Engineer: The target is endonuclease YncB, of the thermonuclease family, from Propionibacteriales: MTAVAVVVGLLALAADRREGQRDTVVRVVDGDTVVVDDDDAQHRVRLLDVDTPETVAPGQPVQCLGPEASALLEQRLPVGAEVVLEFDEDRLDRYDRELAGVFDADDVLVNAEIARAGLGVAVVHTPNRRFYADVLEAQEEAERRERGRYSPSLACTPGPR

The starting design is a 63-residue minibinder: QEVKIDEKLFKRRFKAFAKKAKKEIKALGYDKKLQRAIFKKRSEVFKQNFIAEQAKKQAKAAQ

Where do they meet?

Analyst: Two binder helices and their connecting loop face the target's helical stretch from P67 to Q75, its A117 and L119, and its loop around G148 to A155. All structures and binding effects here are computed estimates that only experiments could confirm. Each candidate is compared with the baseline, the best design so far.

Engineer: On binder helix 1, E24 touches target A155, and A27 has a backbone hydrogen bond to target S151. Loop residue Y30 hydrogen-bonds to the target backbone at A117 and G148. Is E24Q/A27E/Y30T a stronger or weaker binder?

Analyst: Much weaker, by prediction, with no reliable placement. Losing the tyrosine's reach may matter, but the substitutions aren't separated.

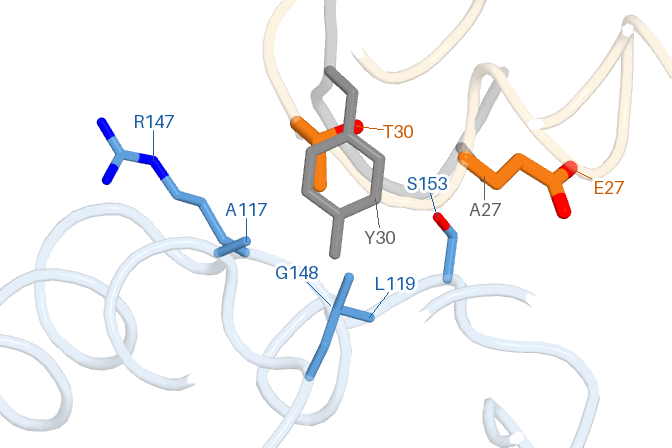
Y30T and A27E near target A117, G148 and S153, with old side chains gray, new ones orange and target residues blue. Only one of the repeated predictions is pictured each time, with dashes for its possible hydrogen bonds; the text goes by what most predictions agree on, which may be fewer bonds.

Engineer: E24 rests on target A155, and helix 2's I38 on target E68 and A71. Does E24F/I38H bind more tightly or more loosely?

Analyst: Far more loosely, as modelled. F24 adds target L65, L154 and C156, but H38 loses A71. Polar histidine may fit poorly, though either substitution could be responsible.

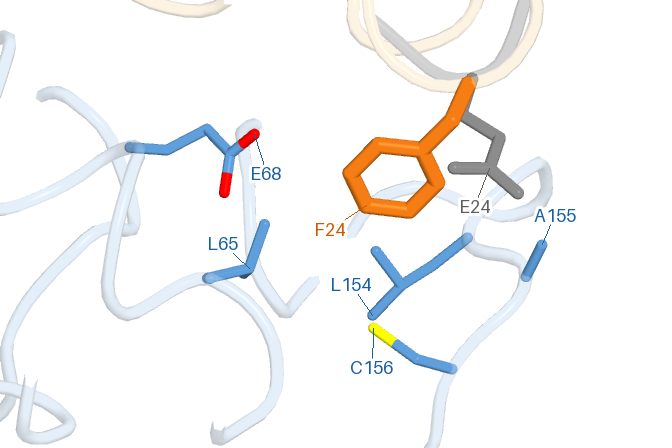
E24F beside target L65, L154, A155 and C156.

Engineer: Along helix 2, L34 contacts target L72 and Q75, K41 forms a salt bridge with target E74, and N49 grazes target V62. Any penalty from L34V/K41R/N49D?

Analyst: A large predicted penalty, and the pose is uncertain. Valine is shorter and less suited to helices than leucine, which may contribute.

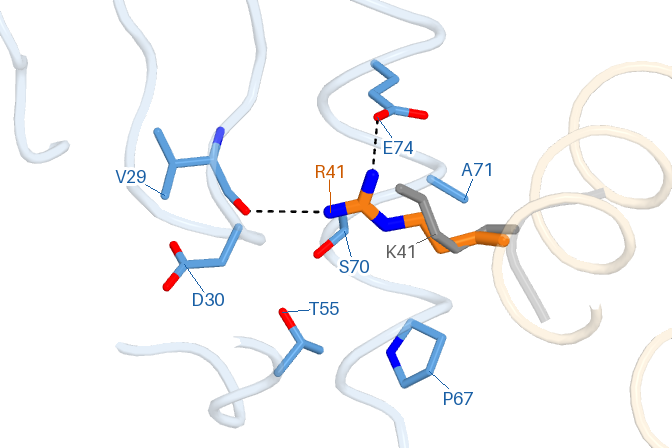
K41R near target P67, A71 and E74.

Engineer: Y30 lies against target A117 and L119, while helix 2's K33 and A37 skim target Q75 and A71. Does Y30I/K33E/A37K hold the target more firmly?

Analyst: No, the expected grip is far weaker. Without a dependable pose, contacts can't explain why.

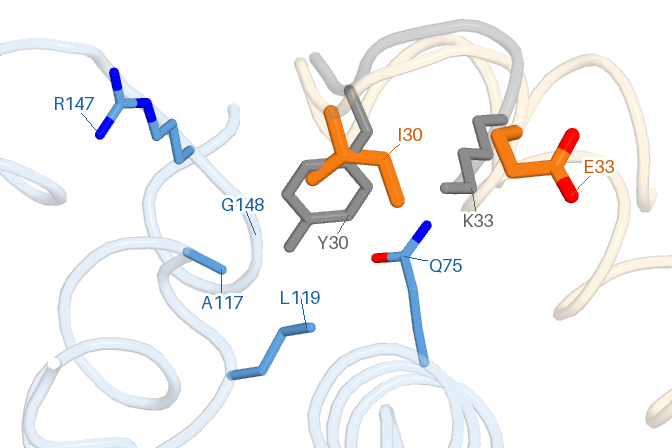
Y30I and K33E with target Q75, A117 and L119.

Engineer: Helix 1's L28 meets target G148, while K41 and R42 pair with target E74 and E68. What does L28W/K41L/R42V do to affinity?

Analyst: It sharply reduces predicted affinity, and no clear pose emerges. Removing two positive charges opposite glutamates probably hurts, and tryptophan may crowd the site.

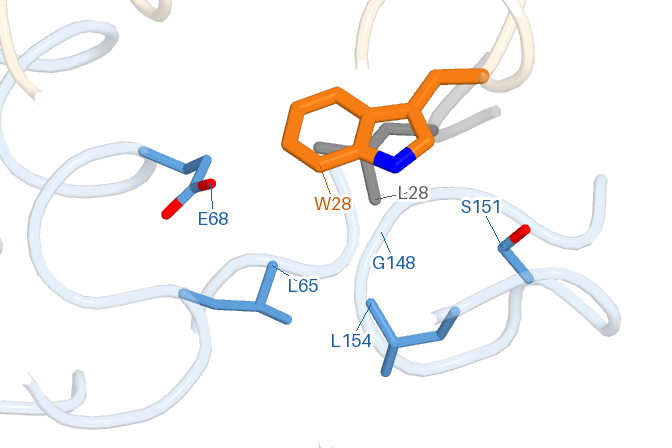
L28W overlaid on the earlier pose, near target L65, G148 and L154.

Engineer: A27 and L28 sit against the target loop at S151 and G148. State how A27V/L28F alters the interaction.

Analyst: The modelled interaction is greatly diminished, with no settled placement. Both side chains grow, suggesting limited room here.

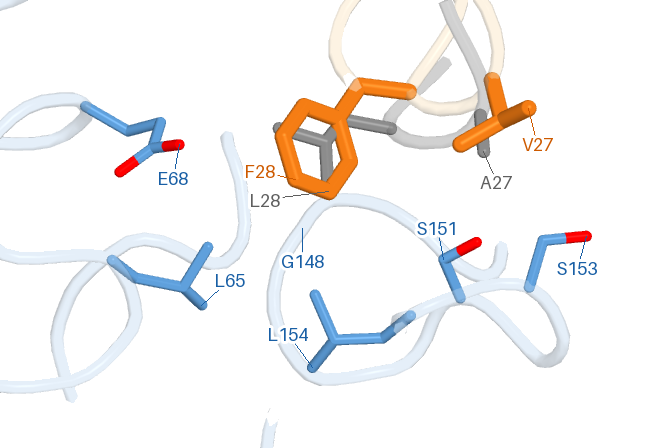
L28F and A27V beside target L65, G148 and S151.

Engineer: Y30 hydrogen-bonds to the target backbone, and N49 brushes target V62. Would Y30L/N49Q be stronger or weaker?

Analyst: Stronger, by prediction, so it becomes the baseline. L30 nestles against target A117 and R147, and Q49 lightly touches target Q60 and V62. Binder K41 gains target A71, while R42 loses target P67. The tyrosine's hydrogen bonds appear dispensable here, perhaps because leucine fits better, though glutamine may share the credit.

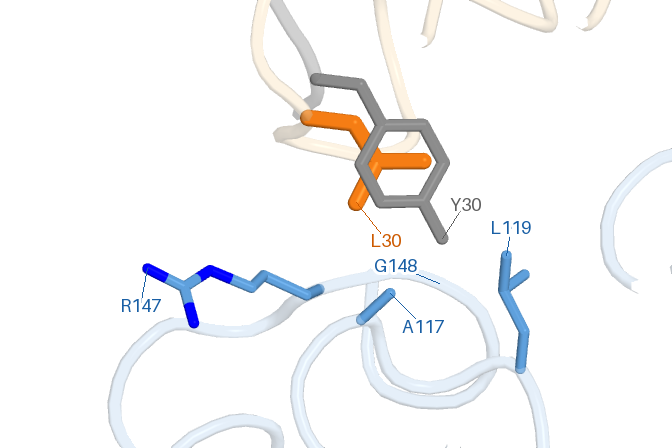
Y30L among target A117, L119, R147 and G148.

Engineer: E24 touches target A155, its neighbor I25 has no lasting contact, and K41 meets target P67, A71 and E74. Does E24I/I25T/K41G bind more tightly or more loosely?

Analyst: More tightly, as computed, and all three carry forward. The binder shifts: I24 lies against target E68, T25 grazes it, and R42 gains packing with target P67 and E68. G41 has no stable partner, and L28 stops packing against target L65 and G148. The new seating may offset the lost salt bridge.

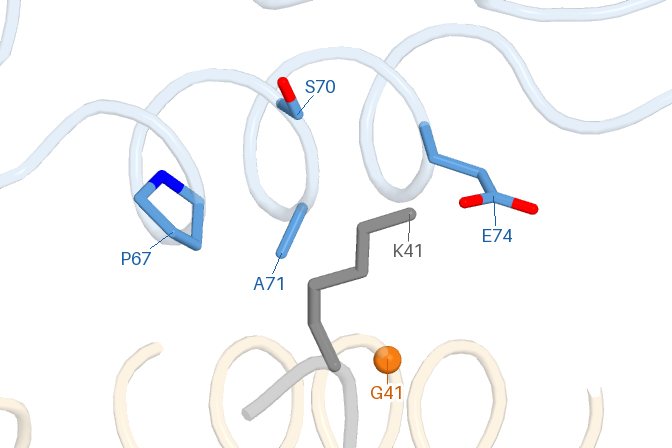
K41G facing target P67, A71 and E74.

Engineer: I24 now leans on target E68, and A27 engages target S151 and S153. Any penalty from I24R/A27N?

Analyst: Yes, a heavy predicted one. R24 adds a salt bridge to target E68 and N27 keeps alanine's partners, although binder L34 loses target Q75. These contacts don't readily explain so large a drop.

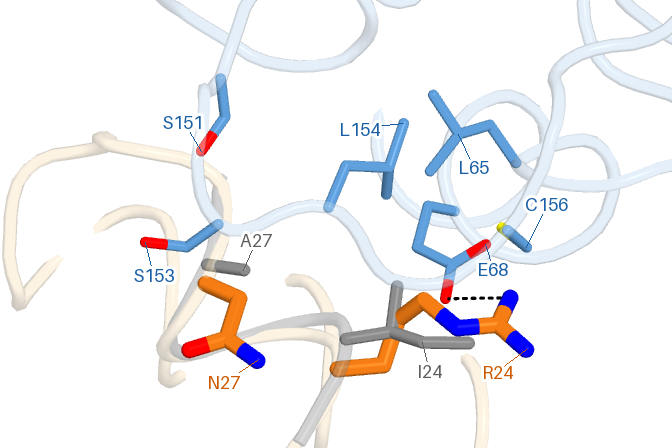
I24R and A27N near target E68, S151 and S153.

Engineer: I24 and A27 have those same partners, and L34 rests on target L72 and Q75. Does I24S/A27L/L34A leave the target more firmly bound?

Analyst: No, far less firmly in the prediction, with no trustworthy pose. Shrinking residues 24 and 34 plausibly removes useful nonpolar surface.

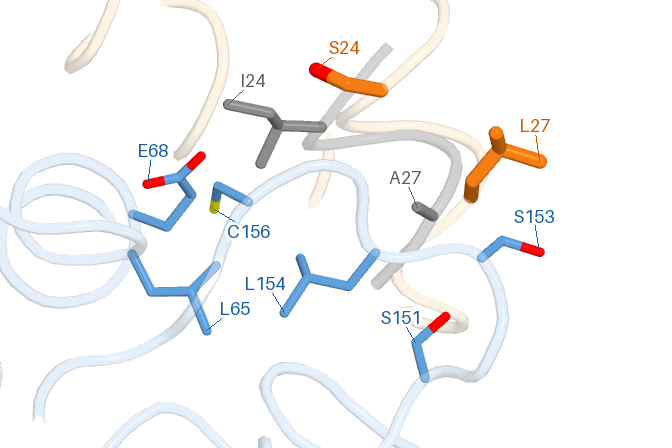
A27L and I24S with target E68, S151 and S153.

Engineer: L28 shares a backbone hydrogen bond with target G148, L34 contacts target L72, and R42 pairs with target E68. What does L28M/L34D/R42W do to affinity?

Analyst: Expected affinity falls steeply, and the placement is unresolved. Aspartate would put charge beside a target leucine, while tryptophan cannot replace the salt bridge.

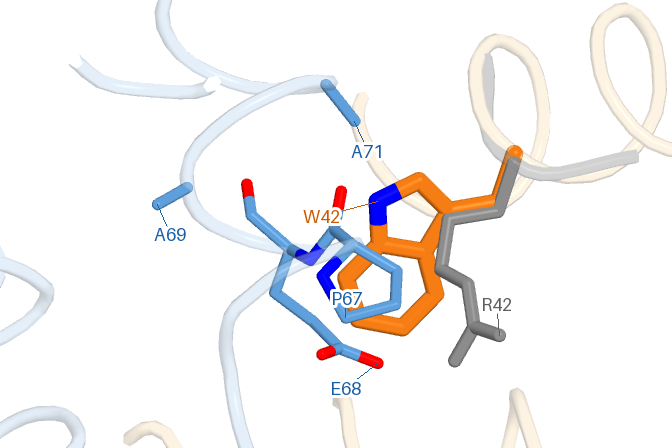
R42W overlaid on the earlier pose, beside target P67 and E68.

Engineer: T25 grazes target E68, R42 pairs with it, and L28 bonds to target G148. How does T25K/L28Q/R42T alter the interaction?

Analyst: It is predicted to be much diminished, without a convincing pose. Losing arginine's reach and leucine's nonpolar character may both count.

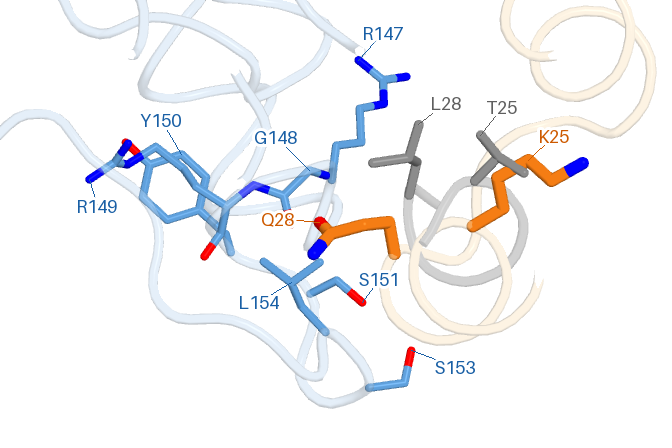
L28Q and T25K overlaid on the earlier pose, near target G148, S151 and L154.

Engineer: T25 only skims target E68, as loop residue G29 does target E146 and R147. Is T25H/G29T stronger or weaker?

Analyst: Much weaker, as modelled, despite new hydrogen bonds from H25 to target E68 and from T29 to target E146's backbone. Binder I24 loses its E68 contact, so histidine may displace it. The loop may also need backbone angles that glycine adopts most easily.

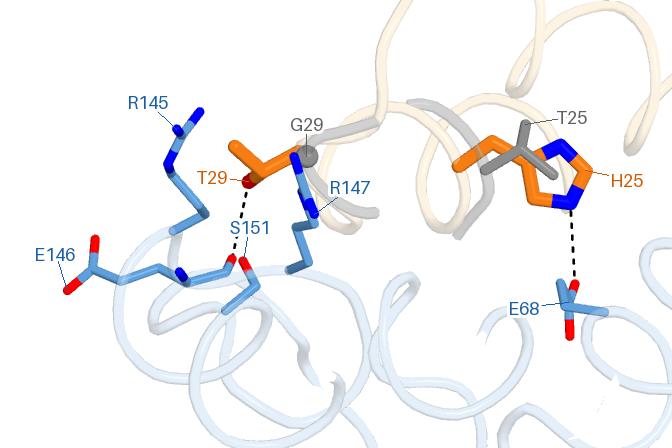
G29T and T25H with target E68, E146 and R147.

Engineer: A27 meets target S151 and S153, G29 brushes the same target loop, and R42 engages target P67 and E68. Is binding tighter or looser with A27G/G29D/R42F?

Analyst: Far looser, by prediction, with no reliable arrangement. Glycine could fray helix 1, and phenylalanine gives up the charge pairing.

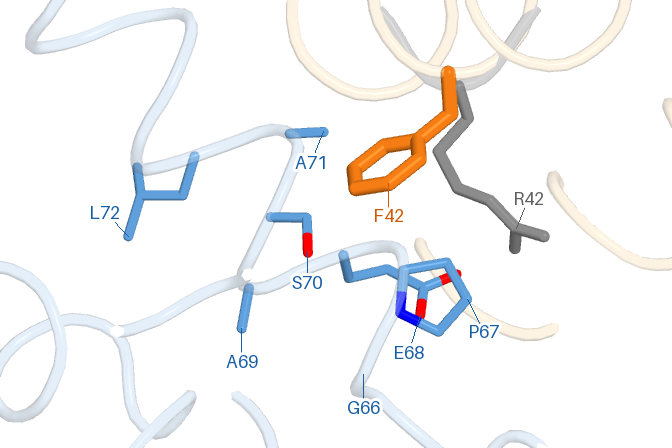
R42F overlaid on the earlier pose, near target P67, E68 and A71.

Engineer: I24 contacts target E68, and L30 target A117 and R147. Any penalty from restoring the starting residues with I24E/L30Y?

Analyst: A large computed penalty, and the pose becomes uncertain. In this shifted seating, E24 might be repelled by target E68, or tyrosine might fit poorly.

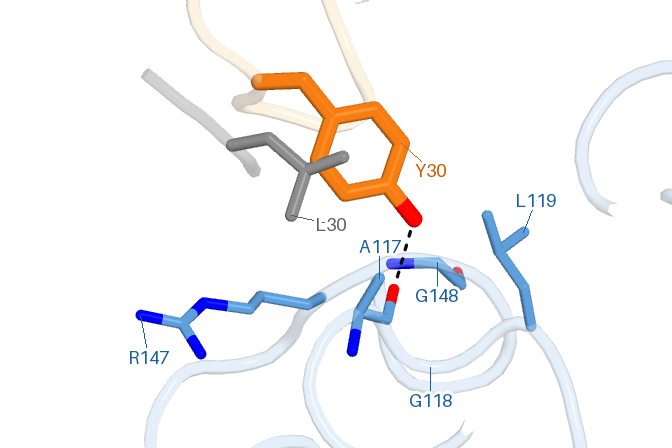
L30Y beside target A117, L119 and R147.

Engineer: I24 touches target E68, while G41 and A52 on helix 2 have no consistent partners. Does I24E/G41K/A52Y hold the target more firmly?

Analyst: Yes, more firmly in the prediction, making it the baseline. The pose shifts again. E24 returns to target A155, K41 regains its salt bridge with target E74, and Y52 lies against target P58 and G59. Binder L28 recovers its packing and K33 gains a backbone hydrogen bond to target Q75, though R42 loses packing. Aromatic rings suit proline, so Y52 plausibly extends the interface, but its effect isn't isolated.

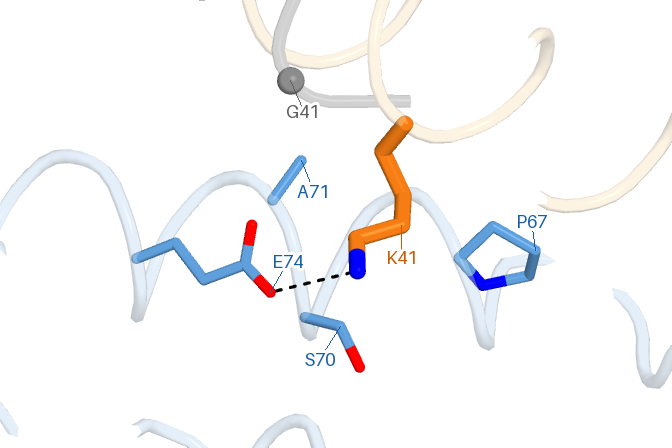
G41K facing target P67, A71 and E74.

Engineer: L28 now rests on target L65 and G148, and G29 grazes target R147. What does L28I/G29S do to affinity?

Analyst: It greatly lowers predicted affinity. I28 keeps the backbone bond and touches target L65, E68 and L154, but S29 has no lasting contact. Binder L30 loses target A117 and R147, and K33 loses its hydrogen bond, suggesting a distorted loop.

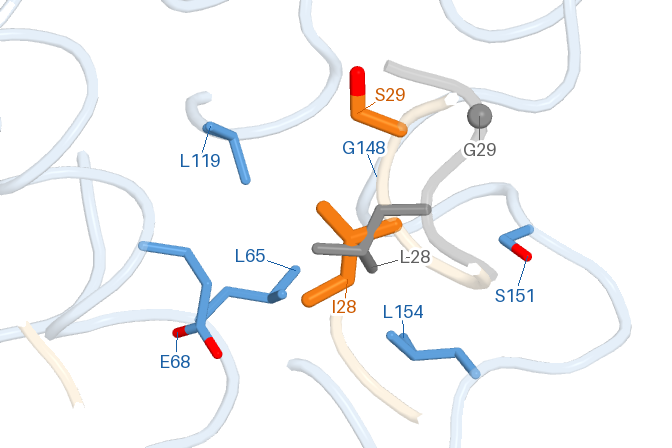
L28I and G29S near target L65, G148 and L154.

Engineer: L28 contacts target L65 and G148, K33 bonds to target Q75, and R42 pairs with target E68. State how L28R/K33R/R42I alters the interaction.

Analyst: The computed interaction is severely diminished, with no clear placement. Putting charge at a packing position while removing a salt bridge is a likely cause.

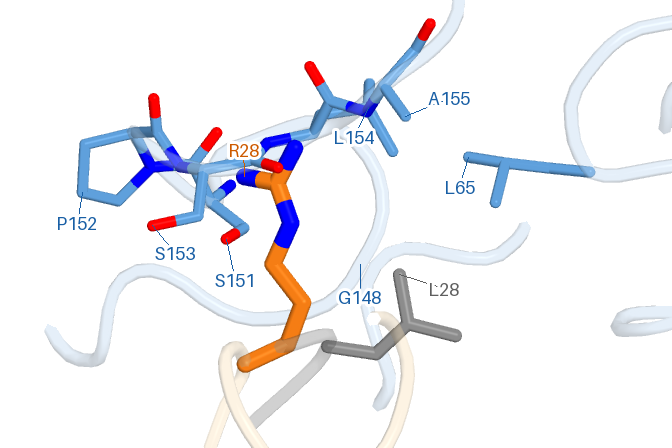
L28R overlaid on the earlier pose, beside target L65, G148 and L154.

Engineer: A27 meets target S151 and S153, and L30 target A117 and R147. Would A27F/L30M be stronger or weaker?

Analyst: Much weaker, by prediction. F27 adds no partners, M30 trades target R147 for L119, and binder L28 loses target L65. Extra bulk may unsettle the neighboring packing.

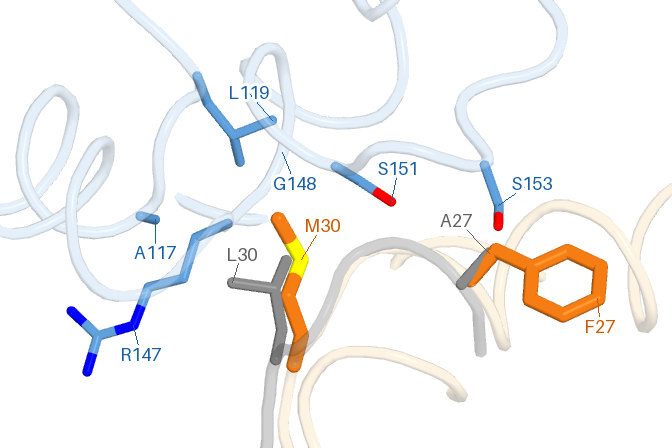
L30M and A27F with target A117, L119, R147 and S153.

Engineer: Which design is best overall?

Analyst: The one carrying I25T/Y30L/N49Q/A52Y, predicted to bind far better than the start, with a confidently modelled interface: QEVKIDEKLFKRRFKAFAKKAKKETKALGLDKKLQRAIFKKRSEVFKQQFIYEQAKKQAKAAQ

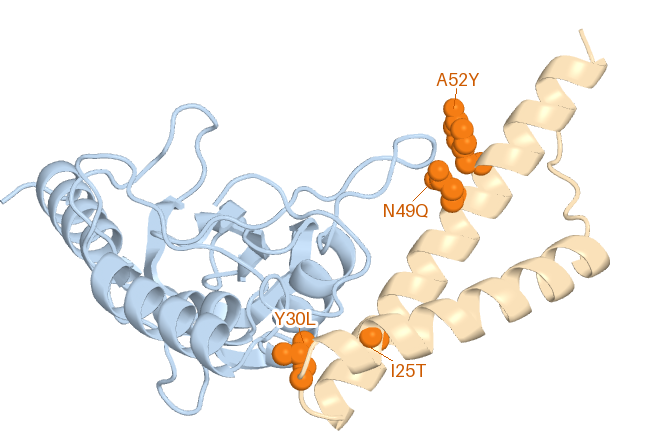
The final complex, with the target pale blue, the binder pale orange and side chains that differ from the start as orange spheres.

Engineer: What does this target want from a binder?

Analyst: The predictions favor a compact turn: small A27 against target S151 and S153, L28 against target L65 and G148, glycine at 29, and L30 against target A117 and R147. On helix 2, they favor nonpolar L34, I38 and V45 along the target helix, with positive K41 and R42 opposite target E74 and E68, although K41 is dispensable in a shifted pose. Farther along, Q49 hydrogen-bonds to target G59's backbone and aromatic Y52 covers target P58.

They disfavor candidates that enlarge 27, replace L28 or G29, shrink 34, put histidine at 38 or remove R42. Those substitutions all come in combinations, so each warning is an inference. An added salt bridge or hydrogen bond alone doesn't ensure better predicted binding, and preserving the packing around the turn appears to matter more.